# Side-chain replacements in a minibinder against an addiction module antitoxin

The target is a Bacillota protein annotated as an addiction module antitoxin, and the sequence used here may be one domain of it.

Target sequence: MFEIIATEQFEKDIKFYKRKKKFTNIDDDIDAIIEELEEGNLIGDELKGLELPSNEHSFKVRVANSNTNVGKSNGYRLIYYVVKDDLTIFLLTVYYKKEQEDITVREIVGLIEKYCMD

The binder is an 84-residue minibinder that starts as: MERVDYSGGSVFFLRNLFERLRRRGAPRGRDLDDYARILRKLRFGFRLTRRDLRALRRFERLGARFDRFYSDFLFNRFMRRVSQ

Folding the sequences together gives this model.
Amino acid sequence: MFEIIATEQFEKDIKFYKRKKKFTNIDDDIDAIIEELEEGNLIGDELKGLELPSNEHSFKVRVANSNTNVGKSNGYRLIYYVVKDDLTIFLLTVYYKKEQEDITVREIVGLIEKYCMD
Amino acid sequence: MERVDYSGGSVFFLRNLFERLRRRGAPRGRDLDDYARILRKLRFGFRLTRRDLRALRRFERLGARFDRFYSDFLFNRFMRRVSQ
């Protein structure tokens, strides 16, 4: 069983989409993803180029947006980071593809360094 | 007897929620009793009462909310899943 931790950036993203963009279904759209991650199912596409240690990985999950009725291809992207030895998953950020085209390696590494290291 | 199939994630979340309260300060006997009762209900599939849900919100207010890793999103998700 993996412990799921939401970063402050992820909290801000959820609040932004729910409150400012009125995507009130975002919690439901993401719910099944979190359940998979809790069970240790590392769904999505592994992100390359991060130069992480062998026990650490980052993934991008494509998520439908039920508020705008778009499928996974044009919906949200949920970025998460796994520390396998600690059985811990950090939800780093979520963005709606129509609001943000992509996310860079530098941005992902920055989130990991800011929120996931002490 | 109708049993609820709470996920293992819900049990795990409750344990971590209460651990944050413990780290902030020694929980009182009532908090320990409430925790033990709710944990048993989640493990064995018994429904939570309104009193149980108020205790969970108390744990959040008194400890977890001040934790570096506290998440409104994950807490609200947990509450939805255990109140269904």
């Amino acid at each position: 069983m993996f412990e799921i931790i939401a970063t402050e950036q992820f909290e801000k993203d959820i609040k932004f989409y729910k409150r400012k963009k009125k995507f009130t279904n975002i919690d439901d759209d993401i719910d099944a993803i979190i359940e998979e991650l809790e069970e240790g199912n590392l769904i999505g596409d592994e992100l390359k180029g991060l130069e992480l240690p062998s026990n650490e990985h980052s993934f991008k999950v494509r998520v439908a947006n039920s508020n705008t009725n778009v499928g996974k291809s044009n919906g949200y992207r949920l970025i998460y980071y796994v520390v396998k030895d600690d059985l811990t998953i950090f939800l780093l950020t979520v963005y709606y593809k129509k609001e943000q085209e992509d996310i860079t390696v530098r941005e992902i590494v920055g989130l990991i360094e800011k929120y996931c290291m002490d | 007897m109708e049993r609820v199939d709470y996920s293992g994630g819900s049990v795990f979340f409750l344990r971590n929620l209460f651990e944050r309260l413990r780290r902030r300060g020694a929980p009182r006997g009532r908090d320990l009793d409430d925790y033990a009762r709710i944990l048993r209900k989640l493990r064995f599939g018994f429904r939570l009462t309104r009193r149980d849900l108020r205790a969970l919100r108390r744990f959040e207010r008194l400890g977890a909310r001040f934790d570096r890793f506290y998440s409104d999103f994950l807490f609200n998700r947990f509450m939805r899943r255990v109140s269904q």

On the target, the site includes the N-terminal M1 and F2, the strand from E3 to A6, and a helical surface where nonpolar F10, I14, I30 and I34 lie among acidic E11, D27, D31, E35 and E38. Strand residue F90 and the C-terminal Y115, M117 and D118 complete it. The binder meets this surface with helix 1, helix 4 and the loop leading into helix 4.

All structures and binding outcomes here come from computation, not from experiment. Each design is built on the best one so far, called the reference, and compared with it.

## F12->L

Replacing F12 with leucine in binder helix 1 gives a predicted gain. The phenylalanine lies against target M1, F2 and E3, while the leucine touches only M1 in this model. A smaller nonpolar side chain may fit more easily beside the target's N-terminus, although the contacts alone do not explain the gain. L12 is carried forward.

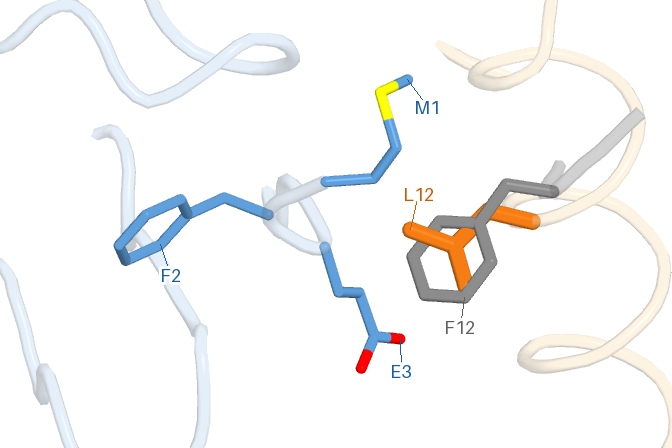
F12->L beside target M1, F2 and E3, with the old side chain in gray, the new one in orange and target residues in blue. Each close-up shows one of several predicted models, with close polar atoms joined by dashes; only those that persist from model to model count as bonds in the text.

## R20->K

With R20->K, also in helix 1, the design scores about level with the reference. Arginine and lysine each form a salt bridge with target E3, which suggests that either positive group serves here. The reference keeps R20.

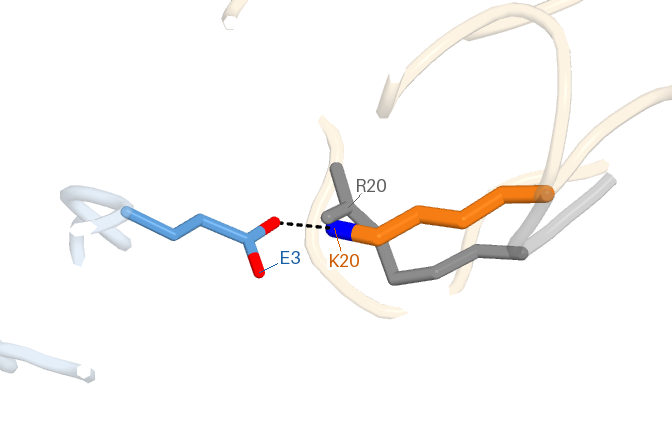
R20->K next to target E3.

## D72->G/R77->F

The paired helix 4 replacements D72->G/R77->F bring a large predicted loss. In the reference, binder D72 forms a salt bridge with target K15 and a backbone hydrogen bond to E11. Binder R77 pairs with target D31 and E38 and rests against I34.

The variant cannot be placed reliably on the target, so its contacts are unknown. Glycine may loosen the helix, and phenylalanine cannot form salt bridges, but this design does not separate the effects. Neither replacement is kept.

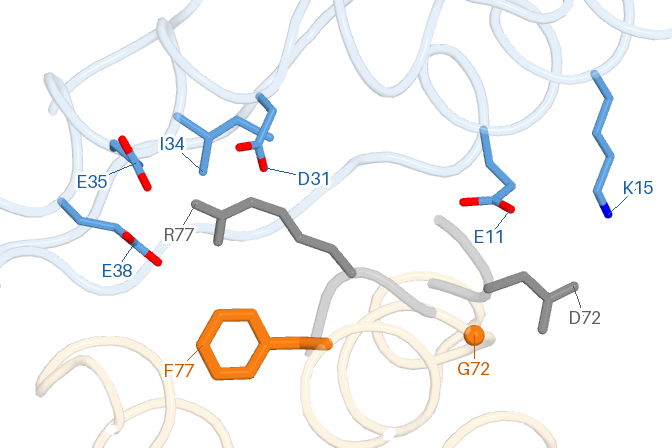
D72->G/R77->F laid onto the reference pose, with target E11, K15, D31, I34, E35 and E38.

## R77->L

When R77->L is made alone, predicted affinity decreases sharply. The model finds no dependable binding position. Leucine could in principle cover target I34 as the arginine's carbon chain does, but it offers no charge to D31 or E38. Nonpolar character alone appears insufficient at this position, and R77 stays.

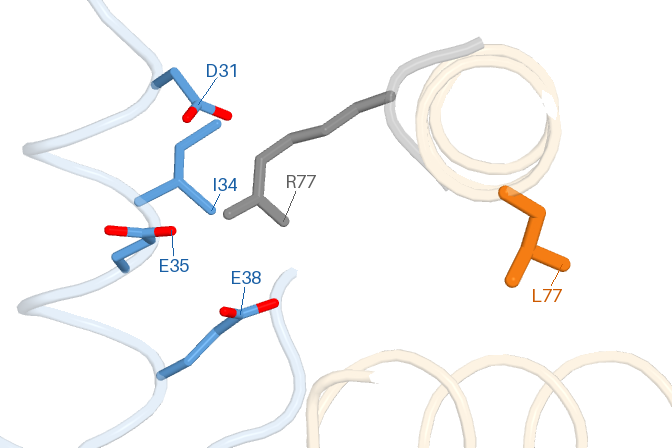
R77->L superimposed on the reference pose, near target D31, I34, E35 and E38.

## G8->D

G8->D in helix 1 leaves predicted affinity essentially unchanged. Glycine only grazes target M1, whereas aspartate settles against it. The added contact at the end of the target chain seems to be worth little, so G8 remains.

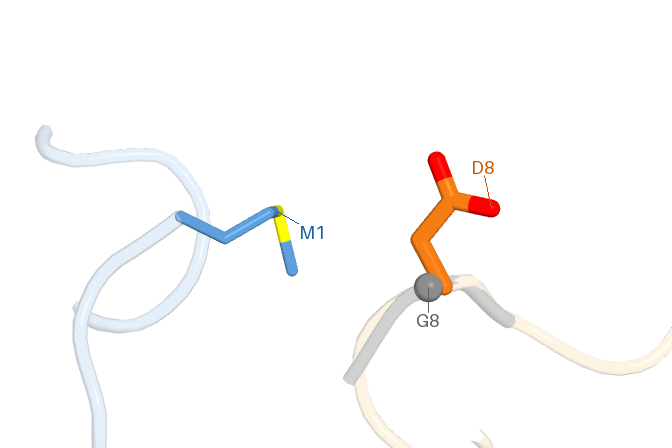
G8->D beside target M1.

## F73->R

The modelled interaction gets much weaker with F73->R in helix 4. The binder's phenylalanine sits among target F10, I14, D27, I30 and I34, with its backbone hydrogen-bonded to E11. With arginine, the binder adopts a different pose, and the new side chain forms salt bridges with target D27, D28 and D31. These charge pairs apparently cannot make up for removing a ring from a largely hydrophobic pocket. F73 is retained.

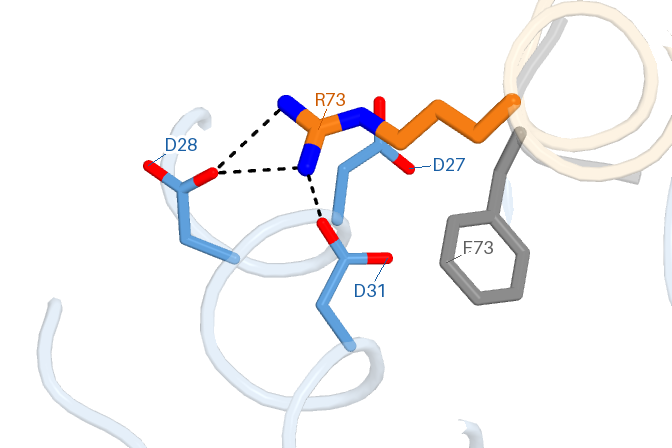
F73->R with target D27, D28 and D31, the earlier binder laid onto the new pose.

## D72->P

D72->P, at the beginning of helix 4, scores above the reference. The aspartate pairs with target K15 and makes a backbone hydrogen bond to E11, but it also holds a negative charge close to that glutamate. Proline simply rests against E11. Elsewhere, binder R81 loses its salt bridge with target D31.

Relief of charge repulsion may outweigh the lost polar contacts, and proline's restricted backbone often suits the first turn of a helix. P72 joins L12 in the reference.

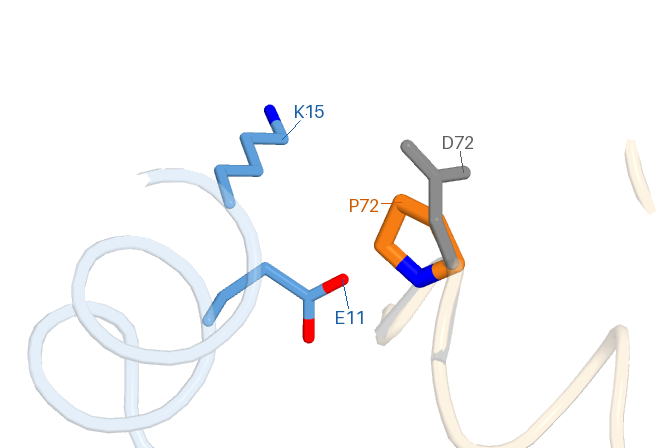
D72->P with target E11 and K15.

## P72->K/L74->V

Combining P72->K and L74->V in helix 4 produces a predicted loss. Lysine hardly reaches target E11, where proline made steady contact. Binder L74 spans target I4, I5 and A6, while the shorter valine reaches only A6. Binder F73 also loses contact with target I30, and binder R80 its salt bridge with D27, although binder R68 gains a hydrogen bond to the target's M117 backbone.

Poorer coverage of the strand is a plausible cause, but either replacement could be responsible. Both are dropped.

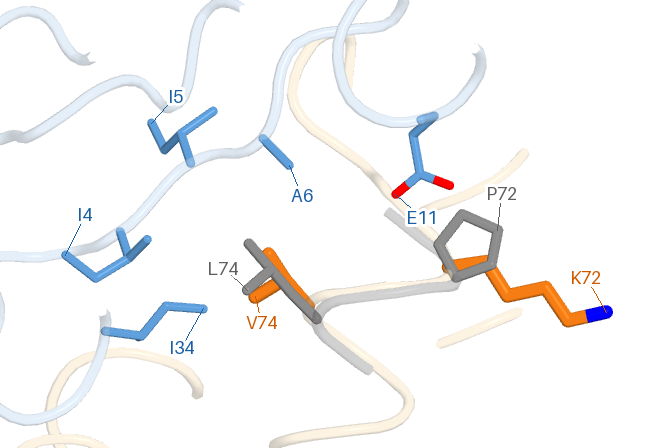
P72->K/L74->V with target I4, I5, A6, E11 and I34.

## R77->Y

With R77->Y in helix 4, the design scores below the reference. Tyrosine lies against target D31 and I34 and hydrogen-bonds to E38, and binder R80 picks up a salt bridge with D31. The arginine's own salt bridges with D31 and E38 are gone, however. The hydroxyl may be a partial substitute for the charge, which would fit a milder loss than the one with leucine. R77 is kept.

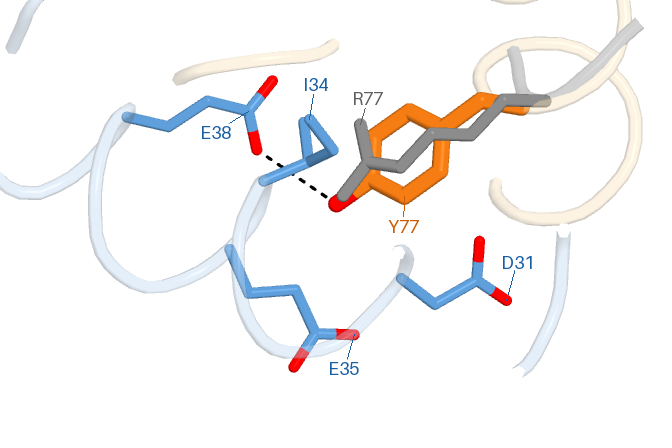
R77->Y among target D31, I34, E35 and E38.

## G8->S/L74->W

A large predicted loss follows G8->S in helix 1 together with L74->W in helix 4. No trustworthy pose emerges for comparison with the reference, where binder G8 brushes target M1 and binder L74 lies along I4, I5 and A6. Since position 8 tolerates aspartate, the likelier cause is that tryptophan is too bulky for the space beside the strand, though it is not tested alone. The reference is unchanged.

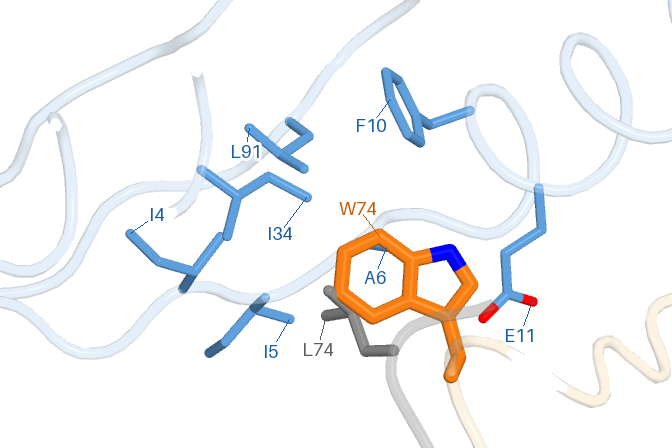
L74->W with target I4, I5, A6, F10, E11, I34 and L91.

## N16->K/R40->F

Predicted affinity increases with N16->K in helix 1 and R40->F in helix 2. Binder N16 touches target E3 and hydrogen-bonds to it, and lysine keeps the contact without the hydrogen bond. Position 40 has no consistent contact with the target before or after. Farther away, binder R68 gains a hydrogen bond to the backbone of target M117.

A positive charge near E3 may help even without a modelled salt bridge, and F40 could act through the binder's own fold. The contacts do not settle which matters, and both replacements are carried forward.

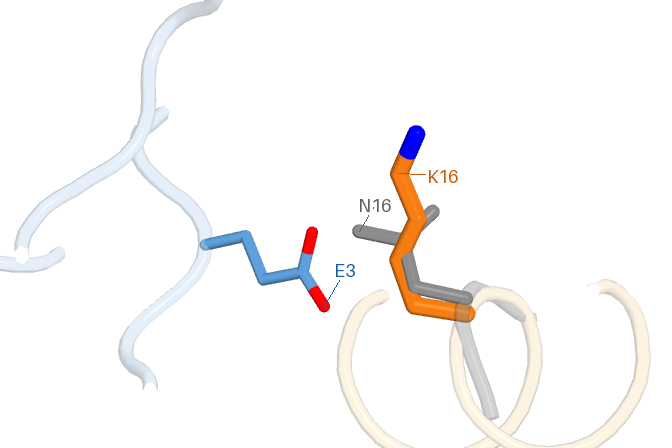
N16->K beside target E3.

## R77->Y with K16 and F40 present

Made on the updated reference, R77->Y again makes the modelled interaction weaker. Tyrosine retains the arginine's contact with target D31 and I34 but lacks its salt bridges, and this time makes no hydrogen bond to E38. Binder R80 again pairs with target D31, while binder R68 loses its bond to the M117 backbone. A loss in both backgrounds supports a role for the charge of R77, which stays.

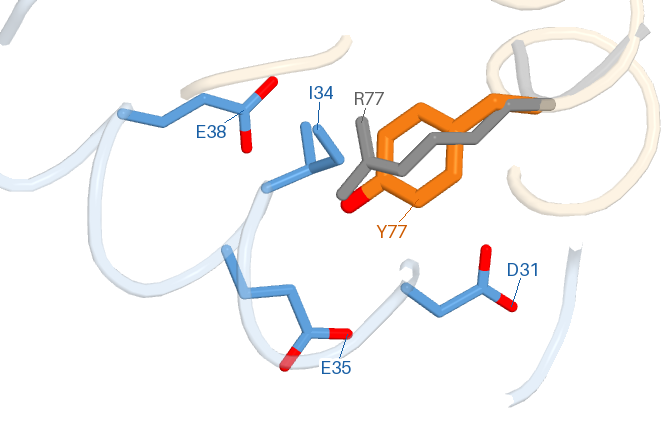
R77->Y with target D31, I34, E35 and E38.

## F73->K

F73->K in helix 4 scores far below the reference. The variant has no well-defined placement on the target. Lysine would bring a charged, flexible side chain to the place where the ring meets target F10, I14, I30 and I34. As with arginine, the nearby acids do not seem to compensate for the lost hydrophobic packing. F73 remains.

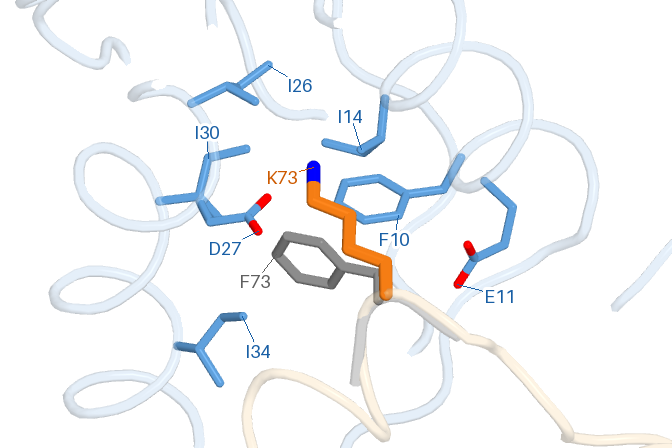
F73->K laid onto the reference pose, with target F10, E11, I14, I26, D27, I30 and I34.

## R68->P

In the loop before helix 4, R68->P causes a predicted loss. The arginine hydrogen-bonds to the backbone of target M117 and D118 and forms a salt bridge with D118. Proline makes no lasting contact, and neighbouring binder F69 loses touch with target F90. Proline has no hydrogen-bond donor to offer the target's C-terminus and may also reshape the loop. The reference keeps R68.

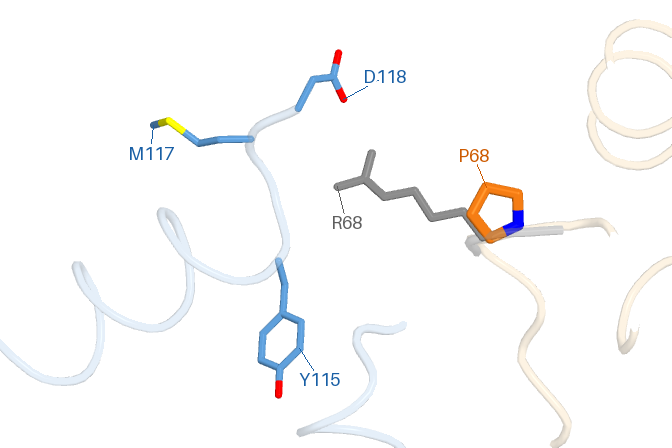
R68->P near target Y115, M117 and D118.

## F69->H

At the next loop position, F69->H makes no appreciable difference to predicted affinity. Phenylalanine contacts target I5 and F90, whereas histidine contacts only I5, and binder R68 loses its hydrogen bond to the M117 backbone. Those lost contacts thus appear dispensable, which hints that the loss with R68->P owes more to target D118 or to loop shape. F69 stays.

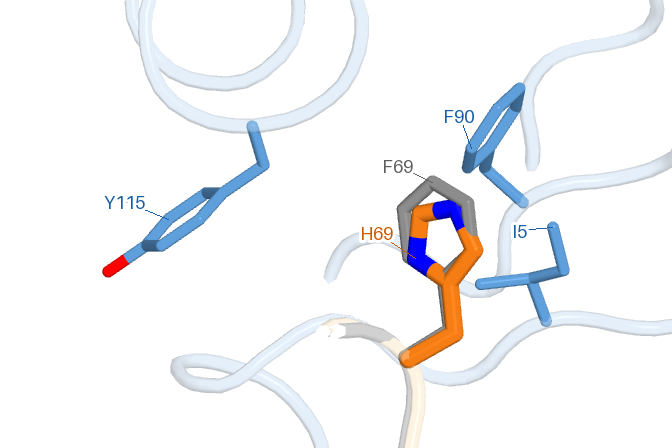
F69->H with target I5, F90 and Y115.

## R77->E

Reversing a helix 4 charge with R77->E makes the modelled interaction far weaker. No reliable complex is predicted. In the reference pose, glutamate would face target D31 and E38, probably turning the arginine's attraction into repulsion. The replacement is not kept.

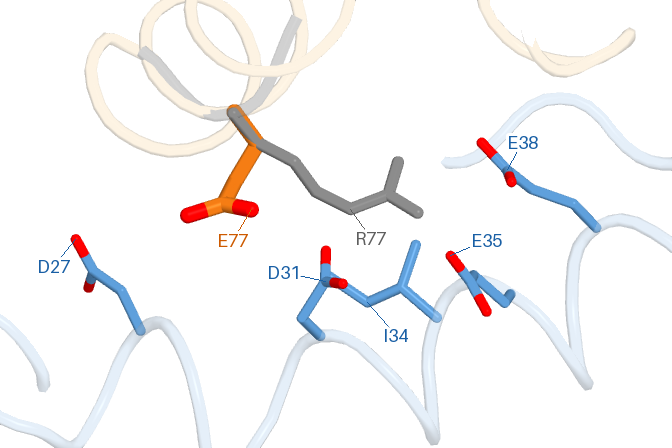
R77->E overlaid on the reference pose, with target D27, D31, I34, E35 and E38.

## F69->Y

The loop replacement F69->Y scores on a par with the reference. Tyrosine lies against target I5 and F90 just as phenylalanine does, and its hydroxyl brings no evident benefit. The reference retains F69.

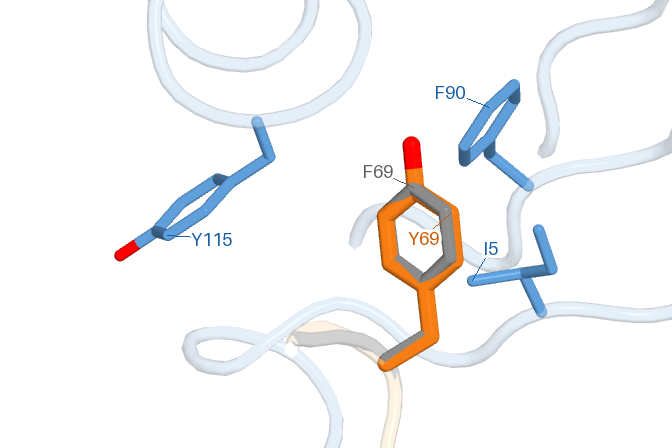
F69->Y beside target I5, F90 and Y115.

## F12->L/N16->K/R40->F/D72->P

The best design overall carries F12->L/N16->K/R40->F/D72->P. It scores far above the starting design, and its interface is predicted with confidence.

Final sequence: MERVDYSGGSVLFLRKLFERLRRRGAPRGRDLDDYARILFKLRFGFRLTRRDLRALRRFERLGARFDRFYSPFLFNRFMRRVSQ

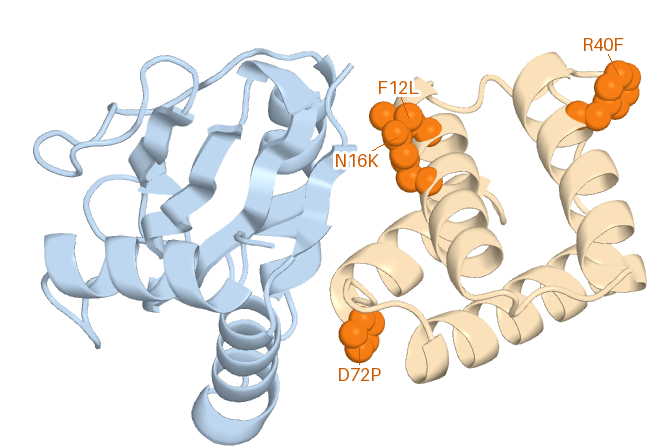
The whole final complex, with the target in pale blue, the binder in pale orange and side chains that differ from the start as orange spheres.

## What the predictions favor

The predictions favor an interface centred on binder helix 4, with hydrophobic side chains flanked by positive ones. Phenylalanine at 73 fills the pocket formed by target F10, I14, I30 and I34, and leucine at 74 covers the strand from I4 to A6. Arginine at 77 both rests on target I34 and pairs with D31 and E38, and it outranks every alternative tried. Binder R80 and R81 add salt bridges with target D27, D31 and E35, and binder S71 hydrogen-bonds to E11, though these positions are not varied. At 72, beside target E11, proline is preferred to aspartate.

In the binder's loop, arginine at 68 holds the target's C-terminus, while position 69 accepts phenylalanine, tyrosine or histidine against target I5. On helix 1, the predictions favor leucine over phenylalanine at 12 and accept either arginine or lysine at 20, opposite target E3. Position 8 tolerates glycine or aspartate. K16 and F40 are supported only as a pair.

The predictions argue against a positive charge at binder position 73, a neutral or acidic residue at 77, and proline at 68. They also suggest avoiding a smaller or much larger side chain at 74, although that evidence comes only from paired replacements.